How can an antibody hold a surface that is greasy in one place and charged in the next? That is the problem posed by this site on NDUFA2 from Blastocystis, a subunit of respiratory complex I. Its helices offer an aromatic ring, small alanines and methionines for packing, but lysines, an arginine and glutamates are mixed in among them. A binder needs nonpolar side chains that fit the greasy spots, and charges that meet their opposites.

The binder is an antibody Fv, with one heavy and one light variable domain. Both the structures and the outcomes below are computed by a model, and no experiment has confirmed them.

Target, NDUFA2: MAWRYKLGKCLQEVRFLYCESSAGSKGVRDFIEKQYYSLKAMNPILPIIVRECDGTRAKVLARYDYNNMRELDLEDMTDKEVENCMKRLVEIGEVMPKCPTAIPRPESVV

Starting binder, heavy then light: VH: QVQLVQSGAEVKKPGASVKVSCKASGYTFTDYPIVWVRQAPGQGLEWMGDLVIINGYAFYSENFKGRVTMTRDTSTSTVYMELSSLRSEDTAVYYCARLHTEIVVLDHWGQGTLVTVSS VL: DIQMTQSPSSLSASVGDRVTITCQASQDVGKDLSWYQQKPGKAPKLLIYYTSNLADGVPSRFSGSGSGQDYTLTISSLQPEDFATYYCLQDYDEDRTFGQGTKLEIK

Predicted starting complex, target first:
């Protein structure tokens, strides 16, 4: 529960890249199918961008304050392993430098 | 300032339903989820579910899934928890609590609503 | 589901005593653990969040520690108003799980 509510507090943007059909992207597809709507509901302002690309390795990119970026390779992971990666990105964000006057994020559905 | 005021005690028969209300004041209602927790007499606390107020999305504990419904009315700043197919073991005090979104804890609690299920 | 086991289930102590209450999780909960105090007939009150941070207005005699599966609430010098039931809460997985509670009574 906690990491899901913290996602938009700790991250500025999340981007998933994966292949629609490959075996290596199955864990990411399963994670998105099961958890995207709940994560979006709990973090309505956070951009959560889903990109399907033929032949790409599965990965997630997290953007933090000051445009600090983290990329994690998700190829061949299960949906639970993908979830653990998301928890790790939140933990990283908890200790990242924060902009004291950061501009509020826009609604991602717009 | 933050207040959660719950509806009064209820007595129900097995098989009936109960709907408990929780009226919020002193803060921006849509900014904070509401969590429901119950406590049977002499027993511990049991989580029932979360309701995200801004969009009405609910998470339910598997122990109550299929029997519990959580809703809100943003025009009255009120949350509702409805529990159906009541049994004697559903006798408990039902609490609503506000979820603090920065640290993700239950920072303000309603006074509780006693629901008694007896034949 | 993550199971939370508190120890002891009940305990008697005197004013001025140092009291330790433990909470053991069935798996790592990543410090997503909070402690609540409940007095008879009252709603629970938040004491400690994220393992070790005191909530506003909580006296400094309360402290929390732990990591992984094992967490501890300590009251360094017990006061008369501290006699209550204490609950840990894990918030790490898809569920919220309270420990079964520890009742702290006057000896």
């Amino acid at each position: 529960m906690a990491w899901r509510y913290k996602l938009g507090k700790c991250l500025q943007e999340v981007r998933f890249l994966y292949c629609e059909s490959s075996a290596g992207s199955k864990g990411v597809r399963d994670f998105i199918e099961k958890q995207y709507y709940s994560l979006k509901a709990m973090n309505p302002i956070l951009p959560i961008i889903v990109r399907e690309c033929d032949g790409t390795r599965a990965k997630v990119l997290a953007r933090y304050d000051y445009n600090n970026m983290r990329e994690l390779d998700l190829e061949d992971m299960t949906d639970k392993e993908v979830e653990n990666c998301m928890k790790r990105l939140v933990e990283i964000g908890e200790v990242m430098p924060k902009c004291p006057t950061a501009i509020p994020r826009p609604e991602s559905v717009v | 300032q933050v207040q959660l005021v719950q509806s009064g005690a209820e007595v129900k028969k097995p098989g009936a339903s109960v709907k408990v209300s929780c009226k919020a004041s002193g803060y921006t209602f849509t900014d904070y989820p509401i969590v429901w927790v119950r406590q049977a007499p002499g027993q511990g606390l049991e989580w029932m579910g979360d309701l995200v107020i801004i969009n009405g999305y609910a998470f339910y504990s598997e122990n109550f899934k299929g029997r519990v419904t959580m809703t809100r009315d943003t025009s009255t700043s009120t949350v509702y928890m409805e529990l159906s197919s009541l049994r004697s073991e559903d006798t408990a005090v039902y609490y609503c609590a506000r979820l603090h979104t920065e640290i993700v804890v239950l920072d303000h609690w309603g006074q509780g609503t006693l629901v008694t299920v007896s034949s | 589901d993550i199971q939370m086991t508190q120890s002891p289930s009940s305990l008697s102590a005197s004013v001025g005593d140092r009291v330790t209450i433990t909470c053991q999780a069935s798996q790592d909960v990543g410090k997503d653990l909070s402690w609540y105090q409940q007095k008879p007939g009252k709603a629970p009150k938040l004491l400690i969040y994220y393992t070790s941070n005191l909530a506003d207005g909580v006296p400094s005699r309360f402290s929390g520690s732990g990591s992984g599966q094992d967490y501890t609430l300590t009251i360094s010098s017990l006061q008369p108003e501290d006699f209550a039931t204490y609950y840990c809460l894990q918030d790490y997985d898809e569920d919220r799980t309270f420990g079964q509670g520890t009742k702290l009574e006057i000896k």

Residues are numbered sequentially along each chain shown. On the target, the site combines the first helix and the residue before it (Met1 to Lys9), a second helix around Ser38, Ala41 and Met42, and a third carrying Lys80, Glu83 and Lys87. In the starting model, the heavy chain sits mainly over Tyr5 and the second helix, while the third light-chain loop, CDR-L3, reaches Met1, Ala2 and the third helix.

Each step changes the working design, which is the best design so far.

## Step 1: heavy Pro33Leu

Does Pro33Leu, in CDR-H1 of the heavy chain, impair binding of this binder to the target? Yes, binding is predicted to be severely impaired, so the working design keeps Pro33.

Pro33 packs against the target's Tyr5. With Leu33 the model no longer places the binder reliably, so there are no new contacts to compare. Leucine is bulkier than proline, and the likely reason is that this spot beside Tyr5 lacks room for it.

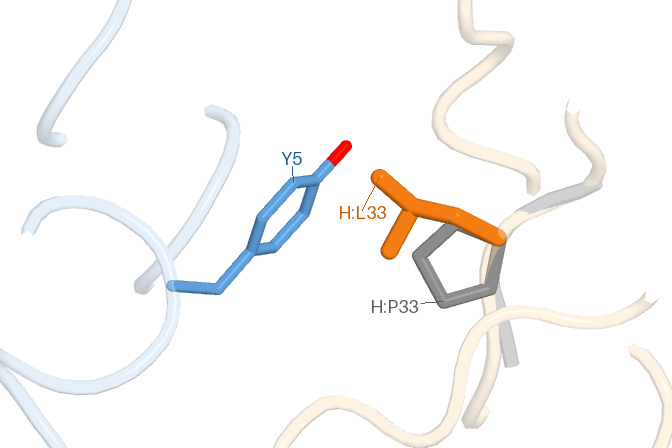
Heavy Pro33Leu near target Tyr5, with the old side chain in gray, the new one in orange and the target residue in blue. In every panel, a dashed line is a polar contact in that particular model; the text goes by what most predictions agree on, which may be fewer bonds.

## Step 2: heavy Tyr57Phe

Does Tyr57Phe, in CDR-H2 of the heavy chain, cost us anything in binding to the target? No cost is predicted; binding holds at about the same level, and the working design stays as it was.

Tyr57 lies against the target's Ser38 and Ala41, and Phe57 does the same. The two side chains differ by a single hydroxyl. Since removing it changes so little, the ring probably does most of the work here.

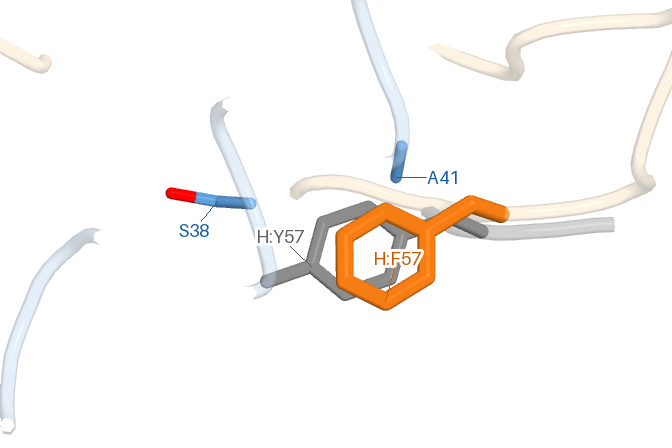
Heavy Tyr57Phe beside target Ser38 and Ala41.

## Step 3: heavy Glu102Gly with light Tyr50Trp

Do Glu102Gly in CDR-H3 of the heavy chain and Tyr50Trp in CDR-L2 of the light chain, made together, disrupt the binder's association with the target? Yes, association is predicted to be disrupted, and neither mutation is kept.

Glu102 forms a salt bridge with the target's Lys9. Glycine has no side chain to replace it, and only a marginal contact remains. Light Tyr50 was already on the fringe, near Lys6 and Glu94, and Trp50 is no better placed. Elsewhere heavy Tyr32 now packs against Glu107, and light Lys31 pairs with Glu94. The lost salt bridge is a plausible cause, but the two mutations were not tested apart.

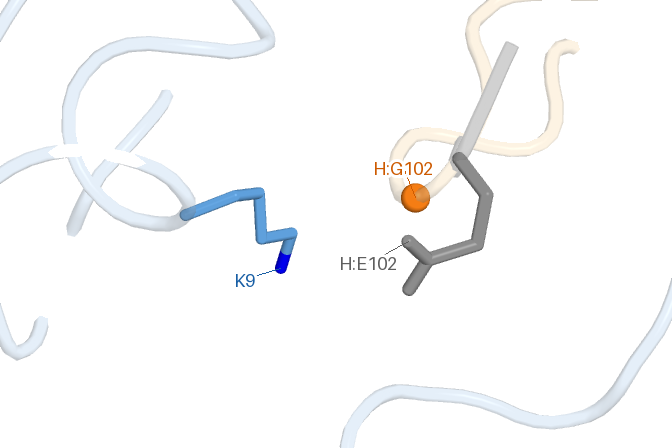
Heavy Glu102Gly near target Lys9.

## Step 4: heavy Thr30Ile, Thr101Ser and Val104Ile

Suppose Thr30Ile in CDR-H1 and Thr101Ser and Val104Ile in CDR-H3 were introduced into the heavy chain together. What would happen to its binding? Probably little change at all, according to the model, and the working design is not updated.

Residue 30 makes no steady contact with the target before or after. Ser101 gains a hydrogen bond from its backbone to Lys9, where Thr101 only grazed that lysine. Ile104 covers Ala2, Tyr5 and Lys6 just as Val104 did, which is reasonable for two branched, nonpolar side chains. Light Glu94, meanwhile, trades its salt bridge with Arg4 for one with Lys80.

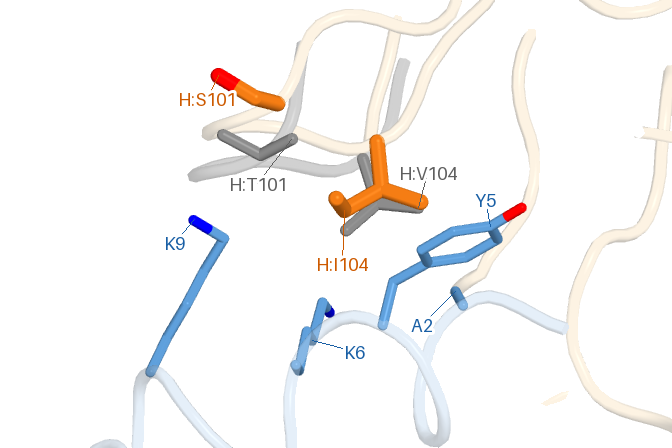
Heavy Val104Ile and Thr101Ser near target Ala2, Tyr5, Lys6 and Lys9.

## Step 5: light Asp91Met and Asp95Val

Do Asp91Met and Asp95Val, both in CDR-L3 of the light chain, impair binding of this binder to the target? Yes, the predicted loss is large, and both positions remain aspartate.

Asp91 packs on the target's Ala2, and its backbone is hydrogen-bonded to the backbones of Met1 and Ala2. Asp95 only skims Met1. The double variant has no trustworthy placement, so its contacts can't be read. Two negative charges disappear at once, and this step can't say which one matters.

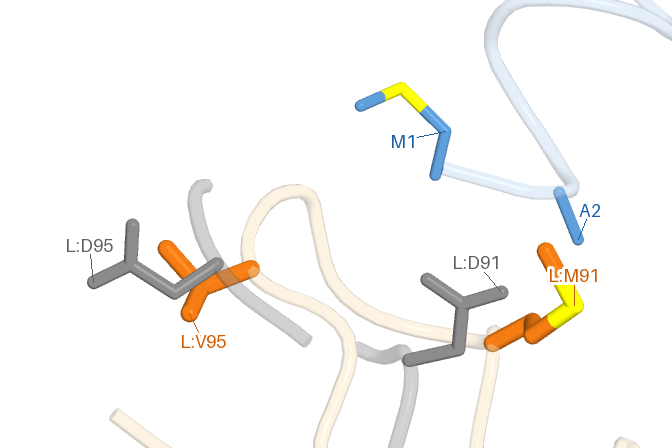
Light Asp91Met and Asp95Val near target Met1 and Ala2.

## Step 6: light Asp91Ser

Does Asp91Ser, in CDR-L3 of the light chain, cost us anything in binding to the target? Yes, binding is predicted to be weaker, though not drastically, and Asp91 stays.

Ser91 keeps the backbone hydrogen bonds to Met1 and Ala2 but no longer packs on Ala2. The whole binder also shifts: light Tyr92 gains a backbone hydrogen bond to Met1, while heavy Asp50 loses its packing there. Serine is smaller than aspartate and carries no charge, and either difference could contribute.

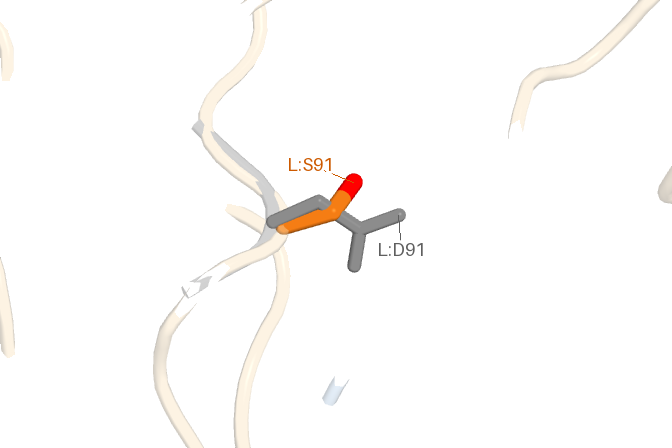
Light Asp91Ser, with no target residue close enough to be drawn.

## Step 7: heavy Pro33Val and Thr101Ser with light Tyr92Asp

Do Pro33Val in CDR-H1 and Thr101Ser in CDR-H3 of the heavy chain, together with Tyr92Asp in CDR-L3 of the light chain, disrupt the binder's association with the target? No, association is predicted to be promoted, and all three mutations enter the working design.

Val33 packs on Tyr5 as Pro33 did, and Ser101 still only brushes Lys9. The clearest change is at light 92, where Tyr92 packed on Lys87. Asp92 instead forms a salt bridge with that lysine, and its backbone bonds to that of Met1. Opposite charges suit each other here, although heavy Asn55 loses its packing on Ala41 and light Asp32 its packing on Ala2. The credit can't be divided among the three.

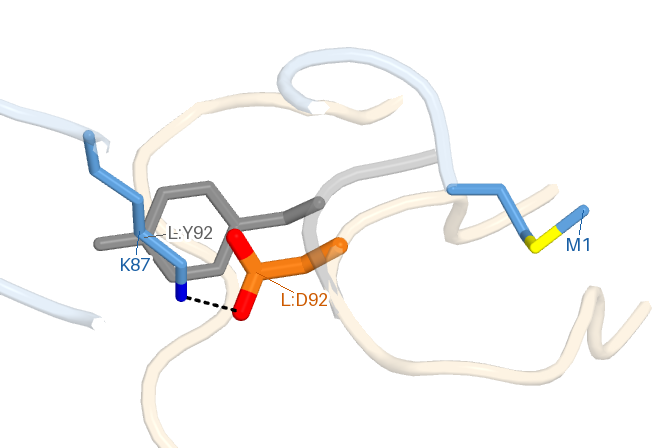
Light Tyr92Asp near target Met1 and Lys87.

## Step 8: heavy Tyr57Trp and Val104Asn

Suppose Tyr57Trp in CDR-H2 and Val104Asn in CDR-H3 were introduced into the heavy chain. What would happen to its binding? It would probably weaken a great deal, by the model's estimate, so Tyr57 and Val104 stay.

Trp57 still packs on Ala41, as Tyr57 does in the working design. Asn104 keeps Ala2 but gives up Tyr5 and Lys6, which Val104 also covered. A polar side chain is a poor match for a nonpolar patch, so Asn104 is a reasonable suspect, but the larger Trp57 can't be cleared. A new backbone hydrogen bond from Ser101 to Lys9 doesn't make up the loss.

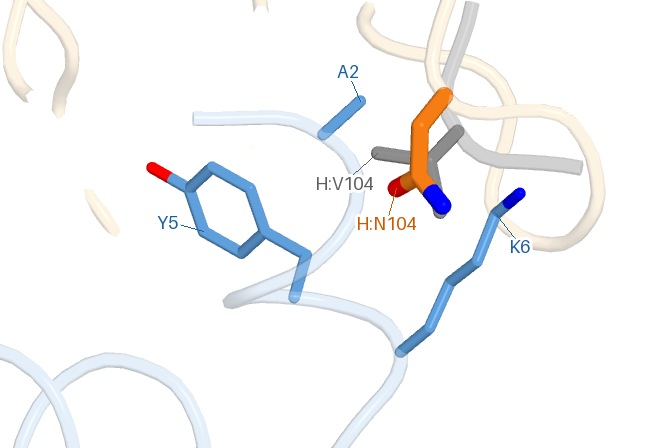
Heavy Val104Asn near target Ala2, Tyr5 and Lys6.

## Step 9: heavy Leu99Trp

Does Leu99Trp, in CDR-H3 of the heavy chain, impair binding of this binder to the target? Yes, and the predicted impairment is large, so Leu99 stays.

Both Leu99 and Trp99 pack on the target's Tyr5, so that contact alone doesn't explain the result. The binder shifts, however, and heavy Val104 leaves Tyr5 while light Asp91 leaves Ala2. Tryptophan is much larger than leucine, and it may be pushing its neighbors out of place.

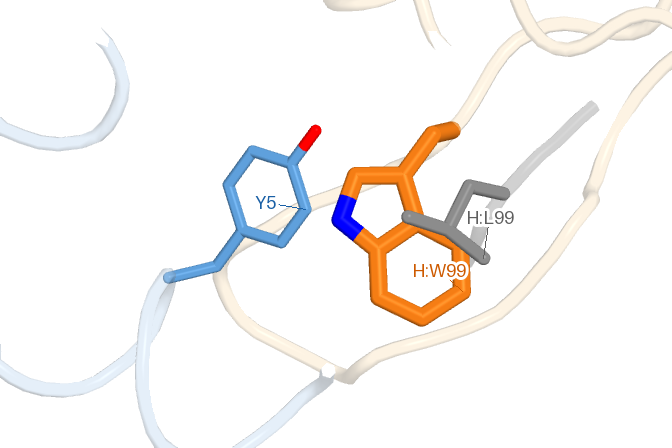
Heavy Leu99Trp near target Tyr5.

## Step 10: light Asp95Pro

Does Asp95Pro, in CDR-L3 of the light chain, cost us anything in binding to the target? No, it is predicted to gain binding, and Pro95 joins the working design.

Asp95 barely reached Met1, and Pro95 has no steady contact at all, so the residue's own contacts don't explain the gain. The changes are around it. Heavy Trp47 now packs on Met1, heavy Tyr57 on Ser38, and the side chain of light Asp91 hydrogen-bonds to the backbone of Met1. Light Glu94 is also no longer close to the like-charged Glu83. Against that, light Asp93 loses its backbone bond to Met1.

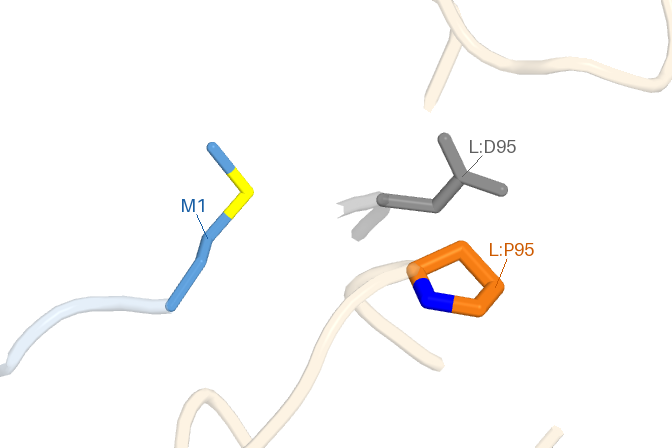
Light Asp95Pro near target Met1.

## Step 11: heavy Val33Ile and Val52Ser

Do Val33Ile in CDR-H1 and Val52Ser in CDR-H2 of the heavy chain disrupt the binder's association with the target? Yes, association is predicted to be strongly disrupted, and both valines stay.

Val33 packs on Tyr5, while Val52 lightly touches Tyr5 and Ala41. The model can't settle on a placement for the variant, so neither new contact can be judged. Isoleucine is larger than valine, which would fit a tight space at 33, but Ser52 may share the blame.

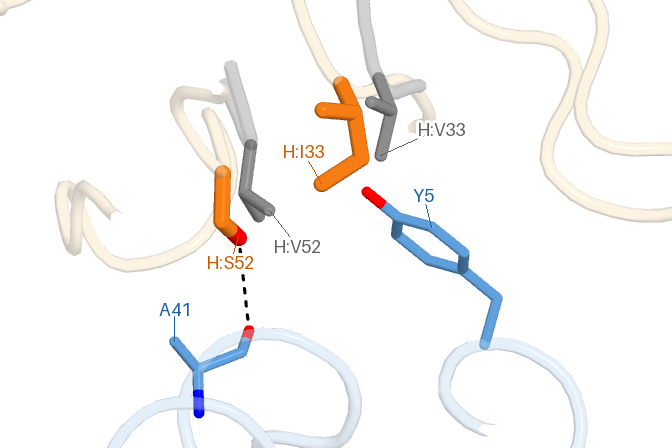
Heavy Val33Ile and Val52Ser near target Tyr5 and Ala41.

## Step 12: heavy Val33Leu with light Asp91Gln and Asp92Glu

Suppose Val33Leu in CDR-H1 of the heavy chain, and Asp91Gln and Asp92Glu in CDR-L3 of the light chain, were introduced into the binder. What would happen to its binding? The model expects it to weaken severely, and none of the three is adopted.

At stake are the packing of Val33 on Tyr5, the hydrogen bonds and packing of Asp91 at Met1 and Ala2, and the salt bridge of Asp92 with Lys87. No dependable arrangement replaces them. Glu92 keeps the negative charge, so the extra bulk at 33 or the lost charge at 91 looks more suspect, but nothing here separates them.

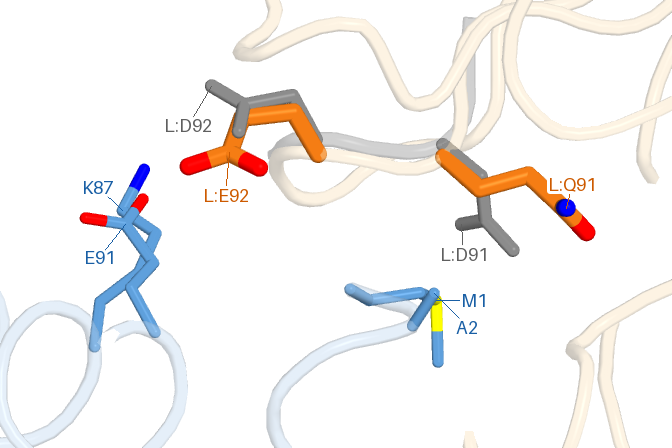
Light Asp91Gln and Asp92Glu near target Met1, Ala2, Lys87 and Glu91.

## Step 13: heavy Asp50Met with light Tyr50Phe

Do Asp50Met in CDR-H2 of the heavy chain and Tyr50Phe in CDR-L2 of the light chain impair binding of this binder to the target? Yes, a large loss of binding is predicted, and both residues revert.

Heavy Asp50 hydrogen-bonds to the target's Tyr5, whereas light Tyr50 only grazes Lys6 and Glu94. The variant's position is too uncertain to show what replaces them. Methionine's nonpolar side chain can't supply aspartate's hydrogen bond, which makes Asp50Met the likelier cause, though not a proven one.

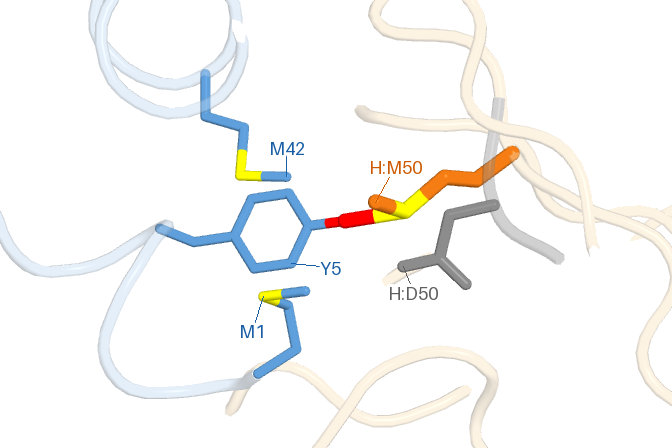
Heavy Asp50Met near target Met1, Tyr5 and Met42.

## Step 14: light Asp91Met

Does Asp91Met, in CDR-L3 of the light chain, cost us anything in binding to the target? Yes, much of the binding is predicted to be lost, and Asp91 stays.

This time the mutation is alone. Asp91 holds Met1 and Ala2 through backbone hydrogen bonds, side-chain hydrogen bonds and packing. Methionine's side chain has neither the charge nor the hydrogen-bonding ability, which probably explains the loss, although the variant has no reliable pose to inspect.

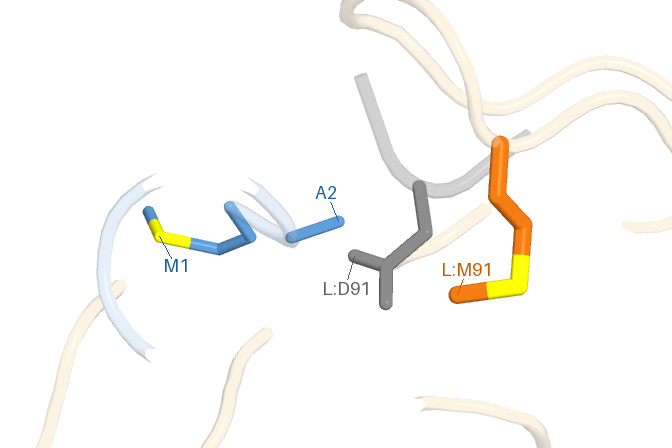
Light Asp91Met near target Met1 and Ala2.

## Step 15: heavy Tyr57Phe with light Asp92Tyr

Do Tyr57Phe in CDR-H2 of the heavy chain and Asp92Tyr in CDR-L3 of the light chain disrupt the binder's association with the target? No, the model predicts that association is promoted, and both mutations are carried forward.

Phe57 packs on Ser38 and Ala41 as Tyr57 did, and adds Tyr37. Tyr92 swaps the salt bridge with Lys87 for packing on it and keeps the backbone bond to Met1. Light Asp93 now pairs with Lys87, so a negative charge still answers that lysine. Heavy Ser101 also gains a backbone hydrogen bond to Lys9, while light Glu94 again sits near Glu83. The gain belongs to the pair, not to either mutation alone.

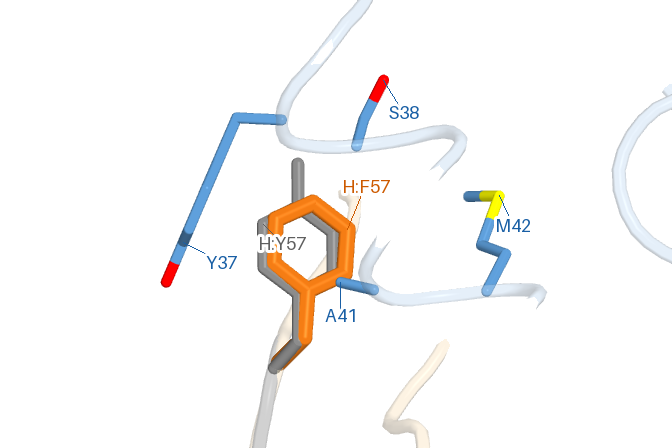
Heavy Tyr57Phe near target Tyr37, Ser38, Ala41 and Met42.

## Step 16: heavy Leu99Met and Ile103Leu with light Asp91Gly

Suppose Leu99Met and Ile103Leu in CDR-H3 of the heavy chain, and Asp91Gly in CDR-L3 of the light chain, were introduced into the binder. What would happen to its binding? It would probably weaken sharply, according to the prediction, and the working design is unchanged.

Met99 still packs on Tyr5, and Ile103 had only a faint contact with Lys6 to lose. Gly91, however, drops the hydrogen bonds and packing of Asp91, leaving a faint touch on Ala2 and Trp3. The binder shifts, and heavy Phe57 leaves Ser38, heavy Val104 leaves Tyr5 and light Tyr92 loses its backbone bond to Met1. New contacts, including a salt bridge from light Asp32 to Lys6, don't compensate. The missing side chain at 91 is the likeliest reason, with the other two mutations not ruled out.

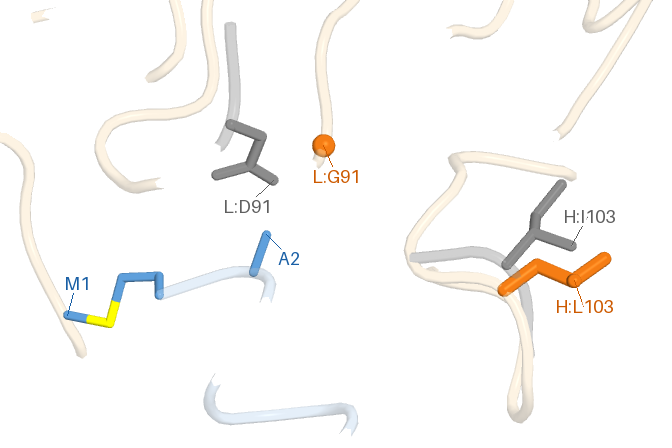
Light Asp91Gly and heavy Ile103Leu near target Met1 and Ala2.

## What this target wants from a binder

The best design overall is the one reached in Step 15. It differs from the start by heavy Pro33Val, Tyr57Phe and Thr101Ser and by light Asp95Pro; light 92 is tyrosine again, as it was at the start. Its binding is predicted to be far better than that of the starting design.

Final binder, heavy then light: VH: QVQLVQSGAEVKKPGASVKVSCKASGYTFTDYVIVWVRQAPGQGLEWMGDLVIINGFAFYSENFKGRVTMTRDTSTSTVYMELSSLRSEDTAVYYCARLHSEIVVLDHWGQGTLVTVSS VL: DIQMTQSPSSLSASVGDRVTITCQASQDVGKDLSWYQQKPGKAPKLLIYYTSNLADGVPSRFSGSGSGQDYTLTISSLQPEDFATYYCLQDYDEPRTFGQGTKLEIK

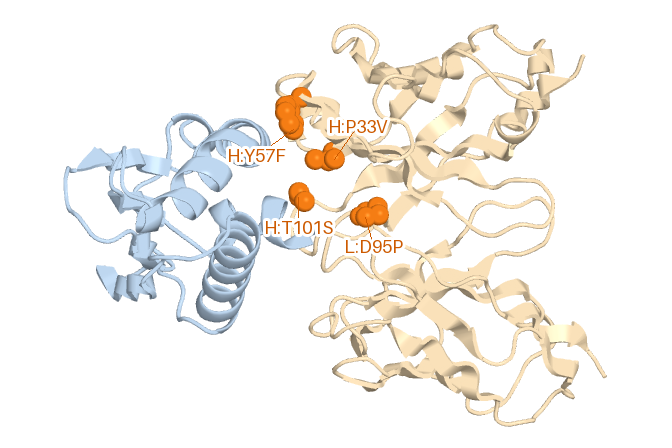
The whole final complex, with the target in pale blue, the binder in pale orange and the side chains that differ from the start as orange spheres.

Around the target's Tyr5, the predictions favor compact nonpolar side chains from the heavy chain. At 33, proline and valine are both tolerated, while every variant with leucine or isoleucine fares far worse, and leucine does so even alone. At 99, leucine is favored and tryptophan is clearly not; methionine was tried only in company. At 104, valine and isoleucine appear interchangeable, and asparagine is suspect. Heavy Asp50, which hydrogen-bonds to Tyr5, is best left alone.

Over Ser38 and Ala41, heavy 57 wants an aromatic ring. Phenylalanine matches tyrosine there, while tryptophan remains doubtful because it was tested only beside Val104Asn.

At Met1 and Ala2, light Asp91 is the most consistent lesson. Serine and methionine each weaken predicted binding when tested alone, and the combinations containing methionine, glutamine or glycine do badly too. All of these remove the negative charge. Nearby, proline at light 95 is favored, for reasons its own contacts don't show.

For the lysines, the predictions favor a partner of opposite charge or a side chain that packs. Heavy Glu102 suits Lys9, and losing it probably hurts. At Lys87, light 92 can be aspartate or tyrosine, at least in the combinations tried. What to avoid, then, is extra bulk against Tyr5, a polar side chain in the nonpolar patch under Val104, and any replacement of light Asp91.